Q: How can a helical binder grip a site that mixes charged side chains, exposed backbone and nonpolar patches? The target is a bacterial PhnB-like domain-containing protein, and the binder is a 74-residue minibinder.

Target: MSNVRTCLWYDGNGHEAAAFYVSLIPGSDVTGEMGRTQSGAPLMVNFHLAGVPYQALNGGPTFTASPAASITVTTEDQDETDRLWAALTSDGGAESRCAWCVDRFGISWQIVPKDLPRYVGGPDPEGARRATEAMMGMTKIDIAALRAAYEG

Starting binder: SKAFAKYLGKLDPNKRVAKEKFLHLVDEFRAAIEKEAKENGLDGEEDEEEVQEEKHQSIMVLKGTYDYINKKNQ

Here is the predicted structure of the unmutated complex.
Amino acid sequence: MSNVRTCLWYDGNGHEAAAFYVSLIPGSDVTGEMGRTQSGAPLMVNFHLAGVPYQALNGGPTFTASPAASITVTTEDQDETDRLWAALTSDGGAESRCAWCVDRFGISWQIVPKDLPRYVGGPDPEGARRATEAMMGMTKIDIAALRAAYEG
Amino acid sequence: SKAFAKYLGKLDPNKRVAKEKFLHLVDEFRAAIEKEAKENGLDGEEDEEEVQEEKHQSIMVLKGTYDYINKKNQ
């Protein structure tokens, strides 16, 4: 058991964020709530994402998240990639480049198919170059497109 | 790795970088890291996956730096 957890600062919707994340990531759950804000929302929500401990803190508008910290998910296939990407970028979220996106709460994510390093980091230098160039043109990763670029 | 530090250092923070020049820089980085791996005897299956992951993560940082530099020097 770890005595360390990641605390994420939210304006006032951190309980909504925690519920959203645990619904997306298998093996995740809300584990507790503590305190109340003036609006009656929980001050803090403890949760796990695939066993990794987090806390959502409804600290108000003082701080804003940035890409300097991100949650990385290694996905098994394109279906999982598409599902997570669509959910995270909808309803006020936004795409960024090369597997990066921002959810509607301002948290940065990287959604990385497990096979991406096989192409961008692959042993064929010509294939790896083509895959890298293809990746530079992407937001959500299309693993079949990277594979096709690598293979030539 | 030594290759990563060297090639990151080649990106001048005050000059835009053309896409083709960036891709060529990454090609040189790949060759350098492959040479380092061979010199260190990293040729097993488990080593290959680690080298692939190191290349990927390094290239992501190089790409992020390239994007930052080009945005800054518009």

A: It has to match each kind of surface with suitable chemistry. All structures and binding outcomes here are computed predictions, not assay measurements.

Q: Does Glu34Arg + Gly64Met in the binder improve recognition of the target?

A: Yes, predicted recognition improves, making this the running best. Neither original residue has a steady contact. Met64, on binder helix 3, lies against target Cys98 and Trp100, while Arg34, on helix 2, grazes target Pro123 and Pro125. Either replacement could be responsible.

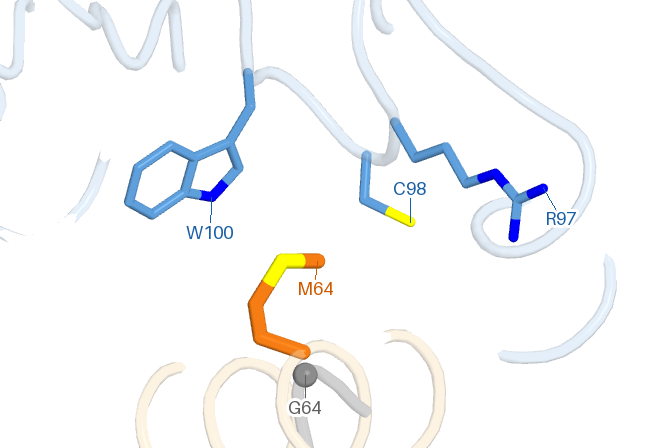
Gly64Met is shown with the old side chain in gray, the new in orange, and target Arg97, Cys98 and Trp100 in blue. Only one of the repeated predictions is pictured each time, with dashes for its possible hydrogen bonds; some don't hold up in repeat predictions, and the text doesn't count them.

Q: With Asp67Phe, on helix 3, is binding tightened or loosened?

A: Greatly loosened, by the look of the prediction, so Asp67 stays. Phenylalanine cannot reproduce its salt bridge with target Arg97. The variant has no reliable placement on the target, so the ring's contacts are unknown.

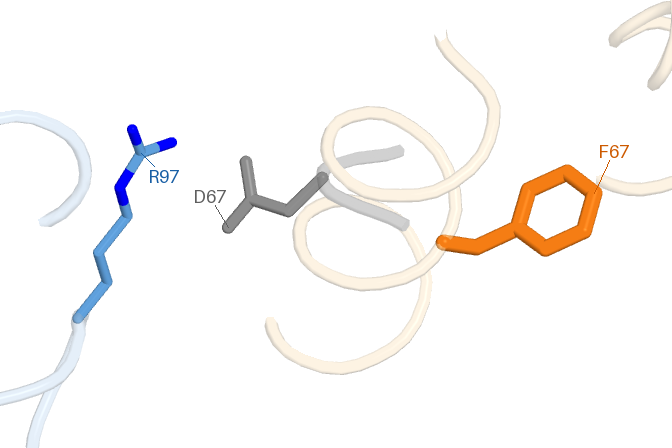
Asp67Phe is laid onto the earlier design's pose beside target Arg97.

Q: Is the Met60Leu variant a weaker or stronger partner?

A: Weaker, the prediction suggests, and Met60 stays. From helix 3, methionine rests against target Cys98 and Met135, whereas leucine only brushes Cys98, Trp100 and Gln110. Binder Met64 also loses Cys98. The shorter, branched side chain probably fills this space less well.

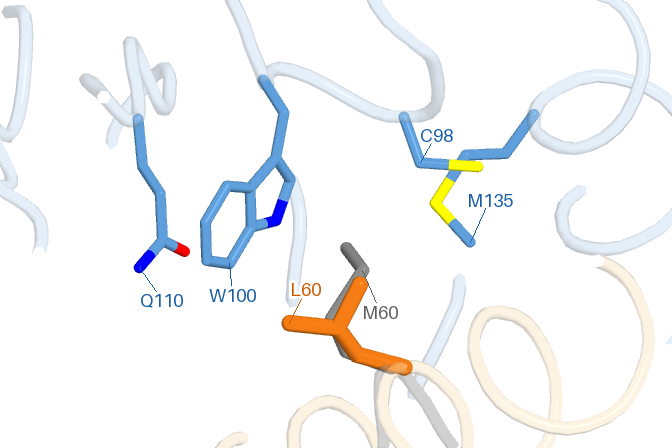
Met60Leu is shown with target Cys98, Trp100, Gln110 and Met135.

Q: Would you classify His56Ala as affinity-enhancing, affinity-reducing or neutral?

A: Affinity-enhancing, as modelled, and it becomes the running best. This helix 3 histidine contacts target Leu116 and Pro117, while alanine meets Pro117 and Val120. Binder Glu53 gains Pro117, though Met64 loses target Cys98. A smaller side chain may let the helix settle more comfortably.

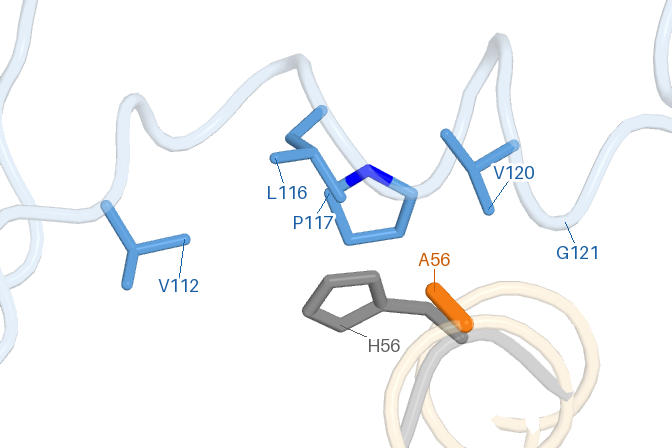
His56Ala is shown with target Leu116, Pro117 and Val120.

Q: Suppose someone swaps in Lys63Met + Met64Tyr. Is that an upgrade?

A: Yes, a predicted upgrade, and both carry forward. On helix 3, Lys63 touches target Cys98 and Met136 but holds its positive charge near Arg97. Met63 removes that likely repulsion and adds contacts with target Thr132 and Met135. Tyr64 keeps the Trp100 contact, adds Cys98, and hydrogen-bonds to Trp100 and the Cys98 backbone. Binder Met60 loses Cys98. This variant alone cannot apportion the credit.

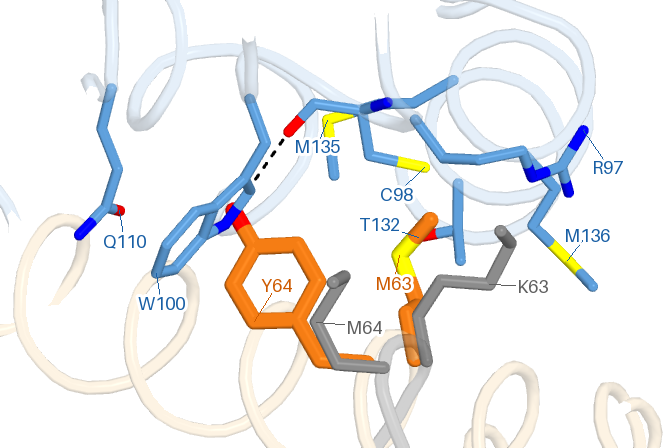
Lys63Met + Met64Tyr is shown with target Arg97, Cys98, Trp100, Thr132, Met135 and Met136.

Q: Does Gln52Ile, on helix 3, improve recognition?

A: No, computed recognition worsens, so Gln52 stays. Both side chains lie against target Pro117 and Gly121, but binder Ala56 loses target Val120. Branching may disturb the neighboring fit, though the contacts explain little.

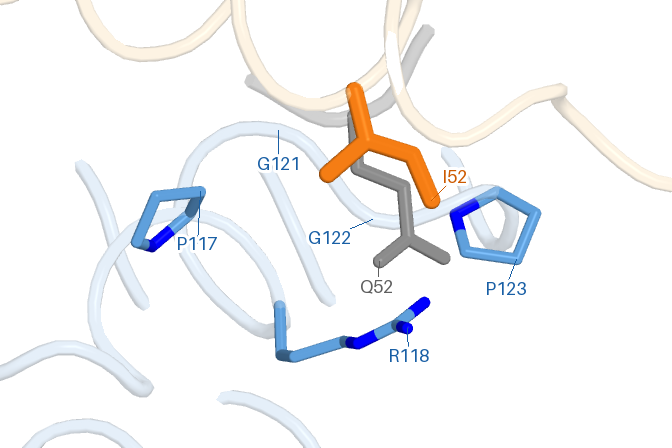
Gln52Ile is shown with target Pro117 and Gly121.

Q: With Arg34Ile + Ile59Leu, does binding tighten or loosen?

A: It is predicted to loosen sharply, and neither is kept. Position 34 loses its faint touch on target Pro125, while position 59, on helix 3, still meets Val120. Binder Arg30 gains target Arg129, and binder Gln52 and Lys55 gain Gly122. However, binder Lys19 and Leu23 both lose target Glu133, breaking the lysine's salt bridge. Those losses may outweigh the gains.

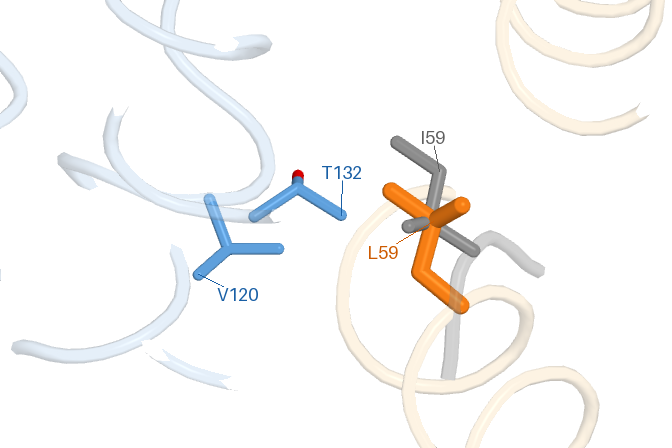
Ile59Leu is shown with target Val120 and Thr132.

Q: Is the Tyr64Met variant a weaker or stronger partner?

A: Apparently neither, as modelled, so Tyr64 stays. Methionine retains contact with target Trp100 but gives up Cys98 and the hydrogen bonds. These seem to add little, which points to Lys63Met as the source of the earlier paired gain.

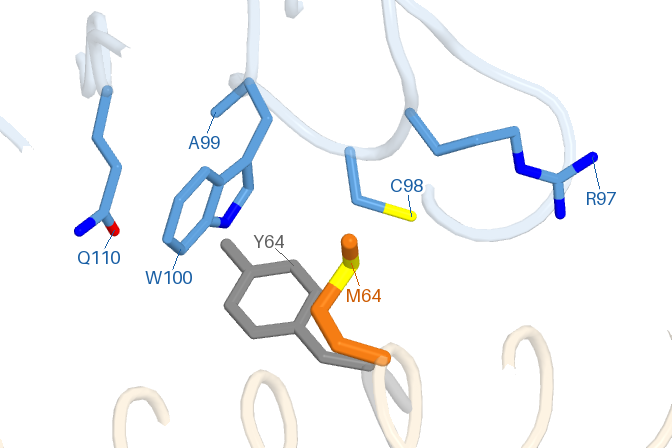
Tyr64Met is shown with target Cys98 and Trp100.

Q: How would you classify Arg34Tyr + Asp47Thr for affinity?

A: Affinity-reducing in the prediction, so the running best stands. Arg34 skims target Pro125, and Asp47, on binder helix 3, rests on target Pro123. Neither new residue makes a steady contact, and either loss could matter.

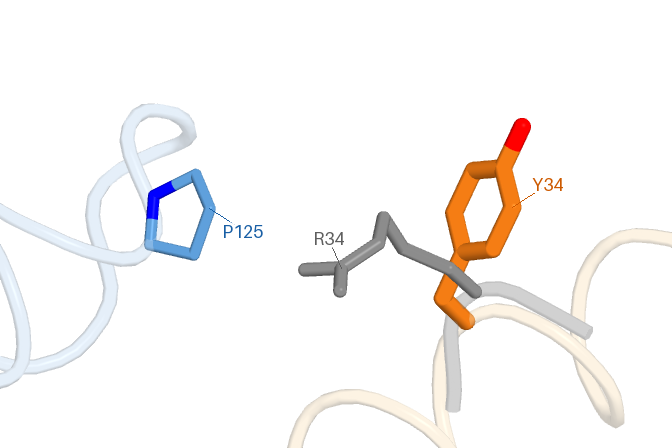
Arg34Tyr is shown with target Pro125.

Q: Suppose Lys19Tyr + Phe22Val goes into helix 2. Is that an upgrade?

A: No, a large predicted downgrade, and both are dropped. Lys19 forms a salt bridge with target Glu133, and Phe22 leans on target Met136. Tyrosine lacks the charge and valine the reach, which may explain the result, but the variant's position is too uncertain to assign contacts.

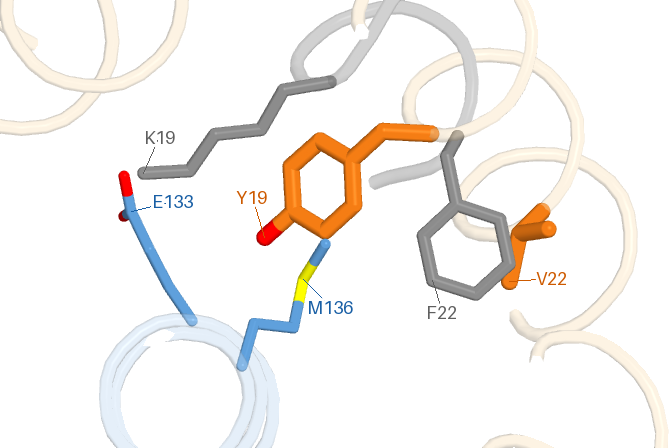
Lys19Tyr + Phe22Val is laid onto the earlier design's pose beside target Glu133 and Met136.

Q: Does Arg30Ala + Tyr64His confer improved recognition?

A: No, modelled recognition worsens, and neither is kept. From helix 2, Arg30 hydrogen-bonds to target Thr132 and the backbone of Val120 and Ala128, whereas alanine makes no lasting contact. His64 keeps a hydrogen bond to target Trp100 but trades Cys98 for Arg97. Contacts also shift around target Pro117 and the Gly122 loop. Losing the arginine's bonds is a plausible cause, though it is not isolated.

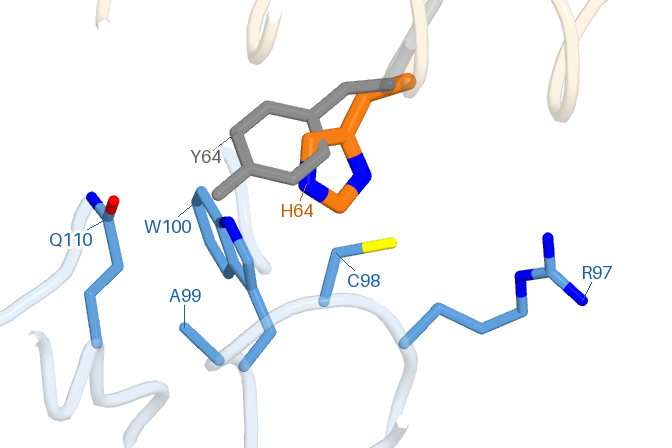
Tyr64His is shown with target Arg97, Cys98 and Trp100.

Q: With Tyr64Met + Asp67Phe, is binding tightened or loosened?

A: Tightened, according to the prediction, giving a new running best. Met64 keeps only target Trp100. Phe67 gives up the salt bridge but lies against target Arg97, Cys98 and Met136, and binder Leu23 gains target Arg129. Since Tyr64Met alone is neutral, the ring probably supplies the gain. Asp67Phe fares badly with His56 and Lys63 in the binder, so its value seems to depend on Ala56, Met63 or both.

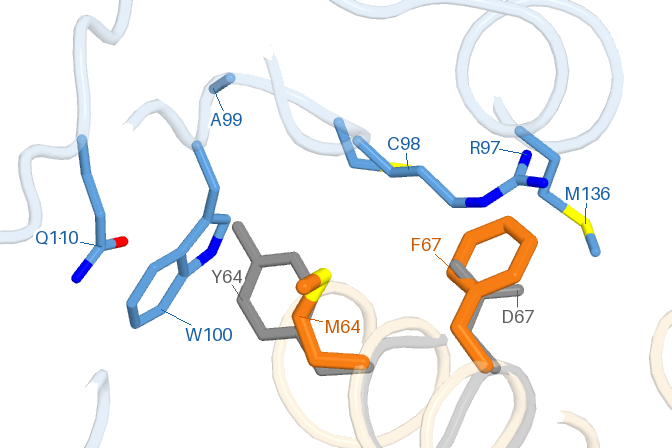
Tyr64Met + Asp67Phe is shown with target Arg97, Cys98, Trp100 and Met136.

Q: Is the Leu23Tyr + Gln52Leu variant a weaker or stronger partner?

A: Much weaker, it appears from the prediction, so both are dropped. On helix 2, Tyr23 keeps leucine's contacts with target Arg129, Glu133 and Met136 and adds Thr132. Leu52 only grazes target Pro117, Gly121 and Gly122, where glutamine sits against Pro117 and Gly121. Binder Lys19 loses its Glu133 salt bridge, and binder Asp47 loses Pro123. Crowding by tyrosine or the loss of glutamine could contribute.

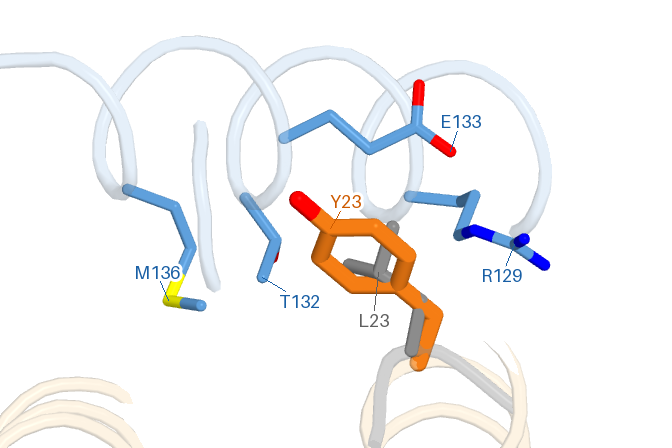
Leu23Tyr is shown with target Arg129, Thr132, Glu133 and Met136.

Q: Is His24Asp, on helix 2, affinity-enhancing, affinity-reducing or neutral?

A: Neutral, as computed, so His24 stays. A glancing contact with target Arg129 becomes a salt bridge, and binder Leu23 shifts from Arg129 to Thr132. Binder Glu20 and Asp27 already pair with that arginine, so another acid may be redundant.

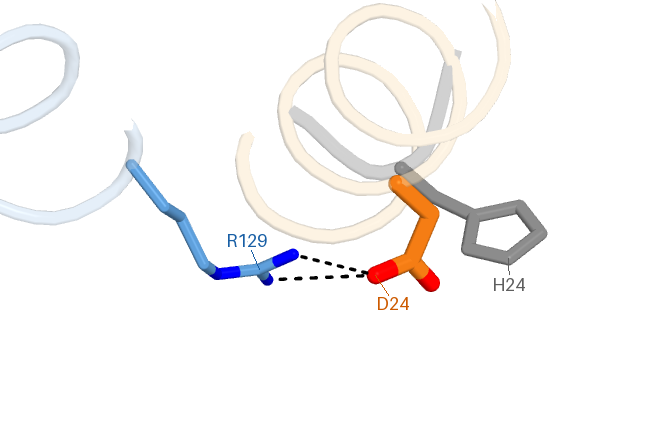
His24Asp is shown with target Arg129.

Q: Would swapping in Lys55Ile, on helix 3, be an upgrade?

A: Yes, an expected upgrade, and it becomes the running best. Isoleucine still touches target Gly121 but cannot make lysine's hydrogen bond to its backbone. Binder Arg34 takes over that bond and replaces Asp47 against target Pro123. Binder Leu23 moves from Arg129 to Thr132, and binder Arg30 loses its bond to Ala128. Dividing nonpolar contact and hydrogen bonding between Ile55 and Arg34 may suit this exposed backbone better.

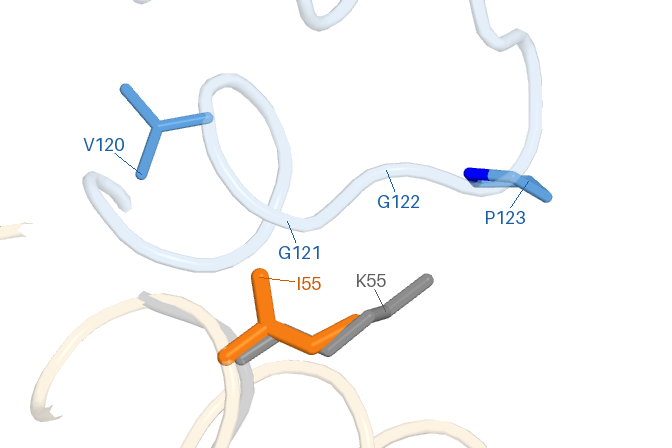
Lys55Ile is shown with target Val120, Gly121, Gly122 and Pro123.

Q: Does Met64Ala improve recognition?

A: No, predicted recognition is essentially unaffected, and Met64 stays. Alanine loses target Trp100, while binder Met60 gains target Val112. The Trp100 contact seems either dispensable or compensated for.

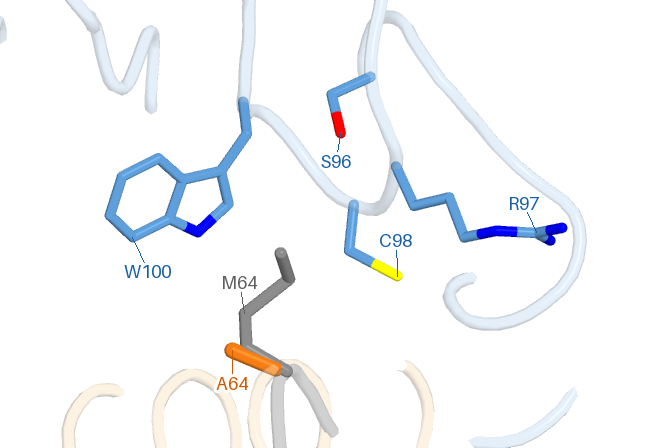
Met64Ala is shown with target Cys98 and Trp100.

Q: Which design is best overall?

A: The one carrying Glu34Arg + Lys55Ile + His56Ala + Lys63Met + Gly64Met + Asp67Phe. It is predicted to bind far better than the start, with a confidently modelled interface.

Final binder: SKAFAKYLGKLDPNKRVAKEKFLHLVDEFRAAIRKEAKENGLDGEEDEEEVQEEIAQSIMVLMMTYFYINKKNQ

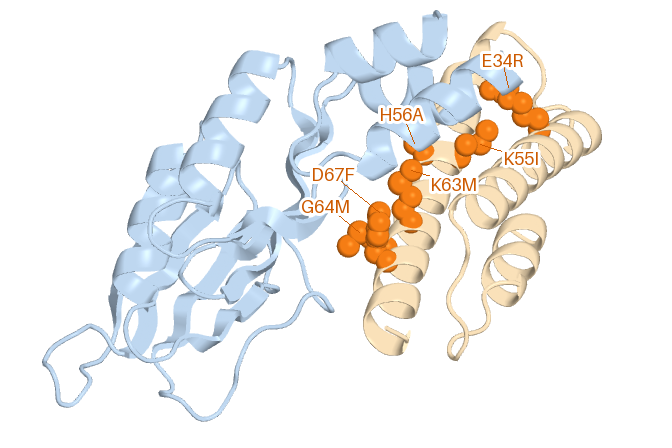
The final complex is shown with the target in pale blue, the binder in pale orange, and side chains that differ from the start as orange spheres.

Q: What does this target want from a binder?

A: On binder helix 3, the predictions favor nonpolar side chains around target Cys98, Met135 and Met136: methionines at 60 and 63, and phenylalanine at 67 once Ala56 and Met63 are present. Near target Pro117 and Gly121, they favor small Ala56, nonpolar Ile55 and polar Gln52. Position 64 is tolerant.

On helix 2, the favored design pairs Lys19 with target Glu133, and Glu20 and Asp27 with target Arg129. Its Phe22 and Leu23 cover target Met136, while its Arg30 and Arg34 hydrogen-bond to the target's backbone. Support for these comes from contacts and paired replacements, so their individual worth is less certain.

The predictions argue against lysine at 63, leucine at 60, isoleucine at 52, and changes that break the Glu133 salt bridge. An extra acid beside target Arg129 brings no expected benefit.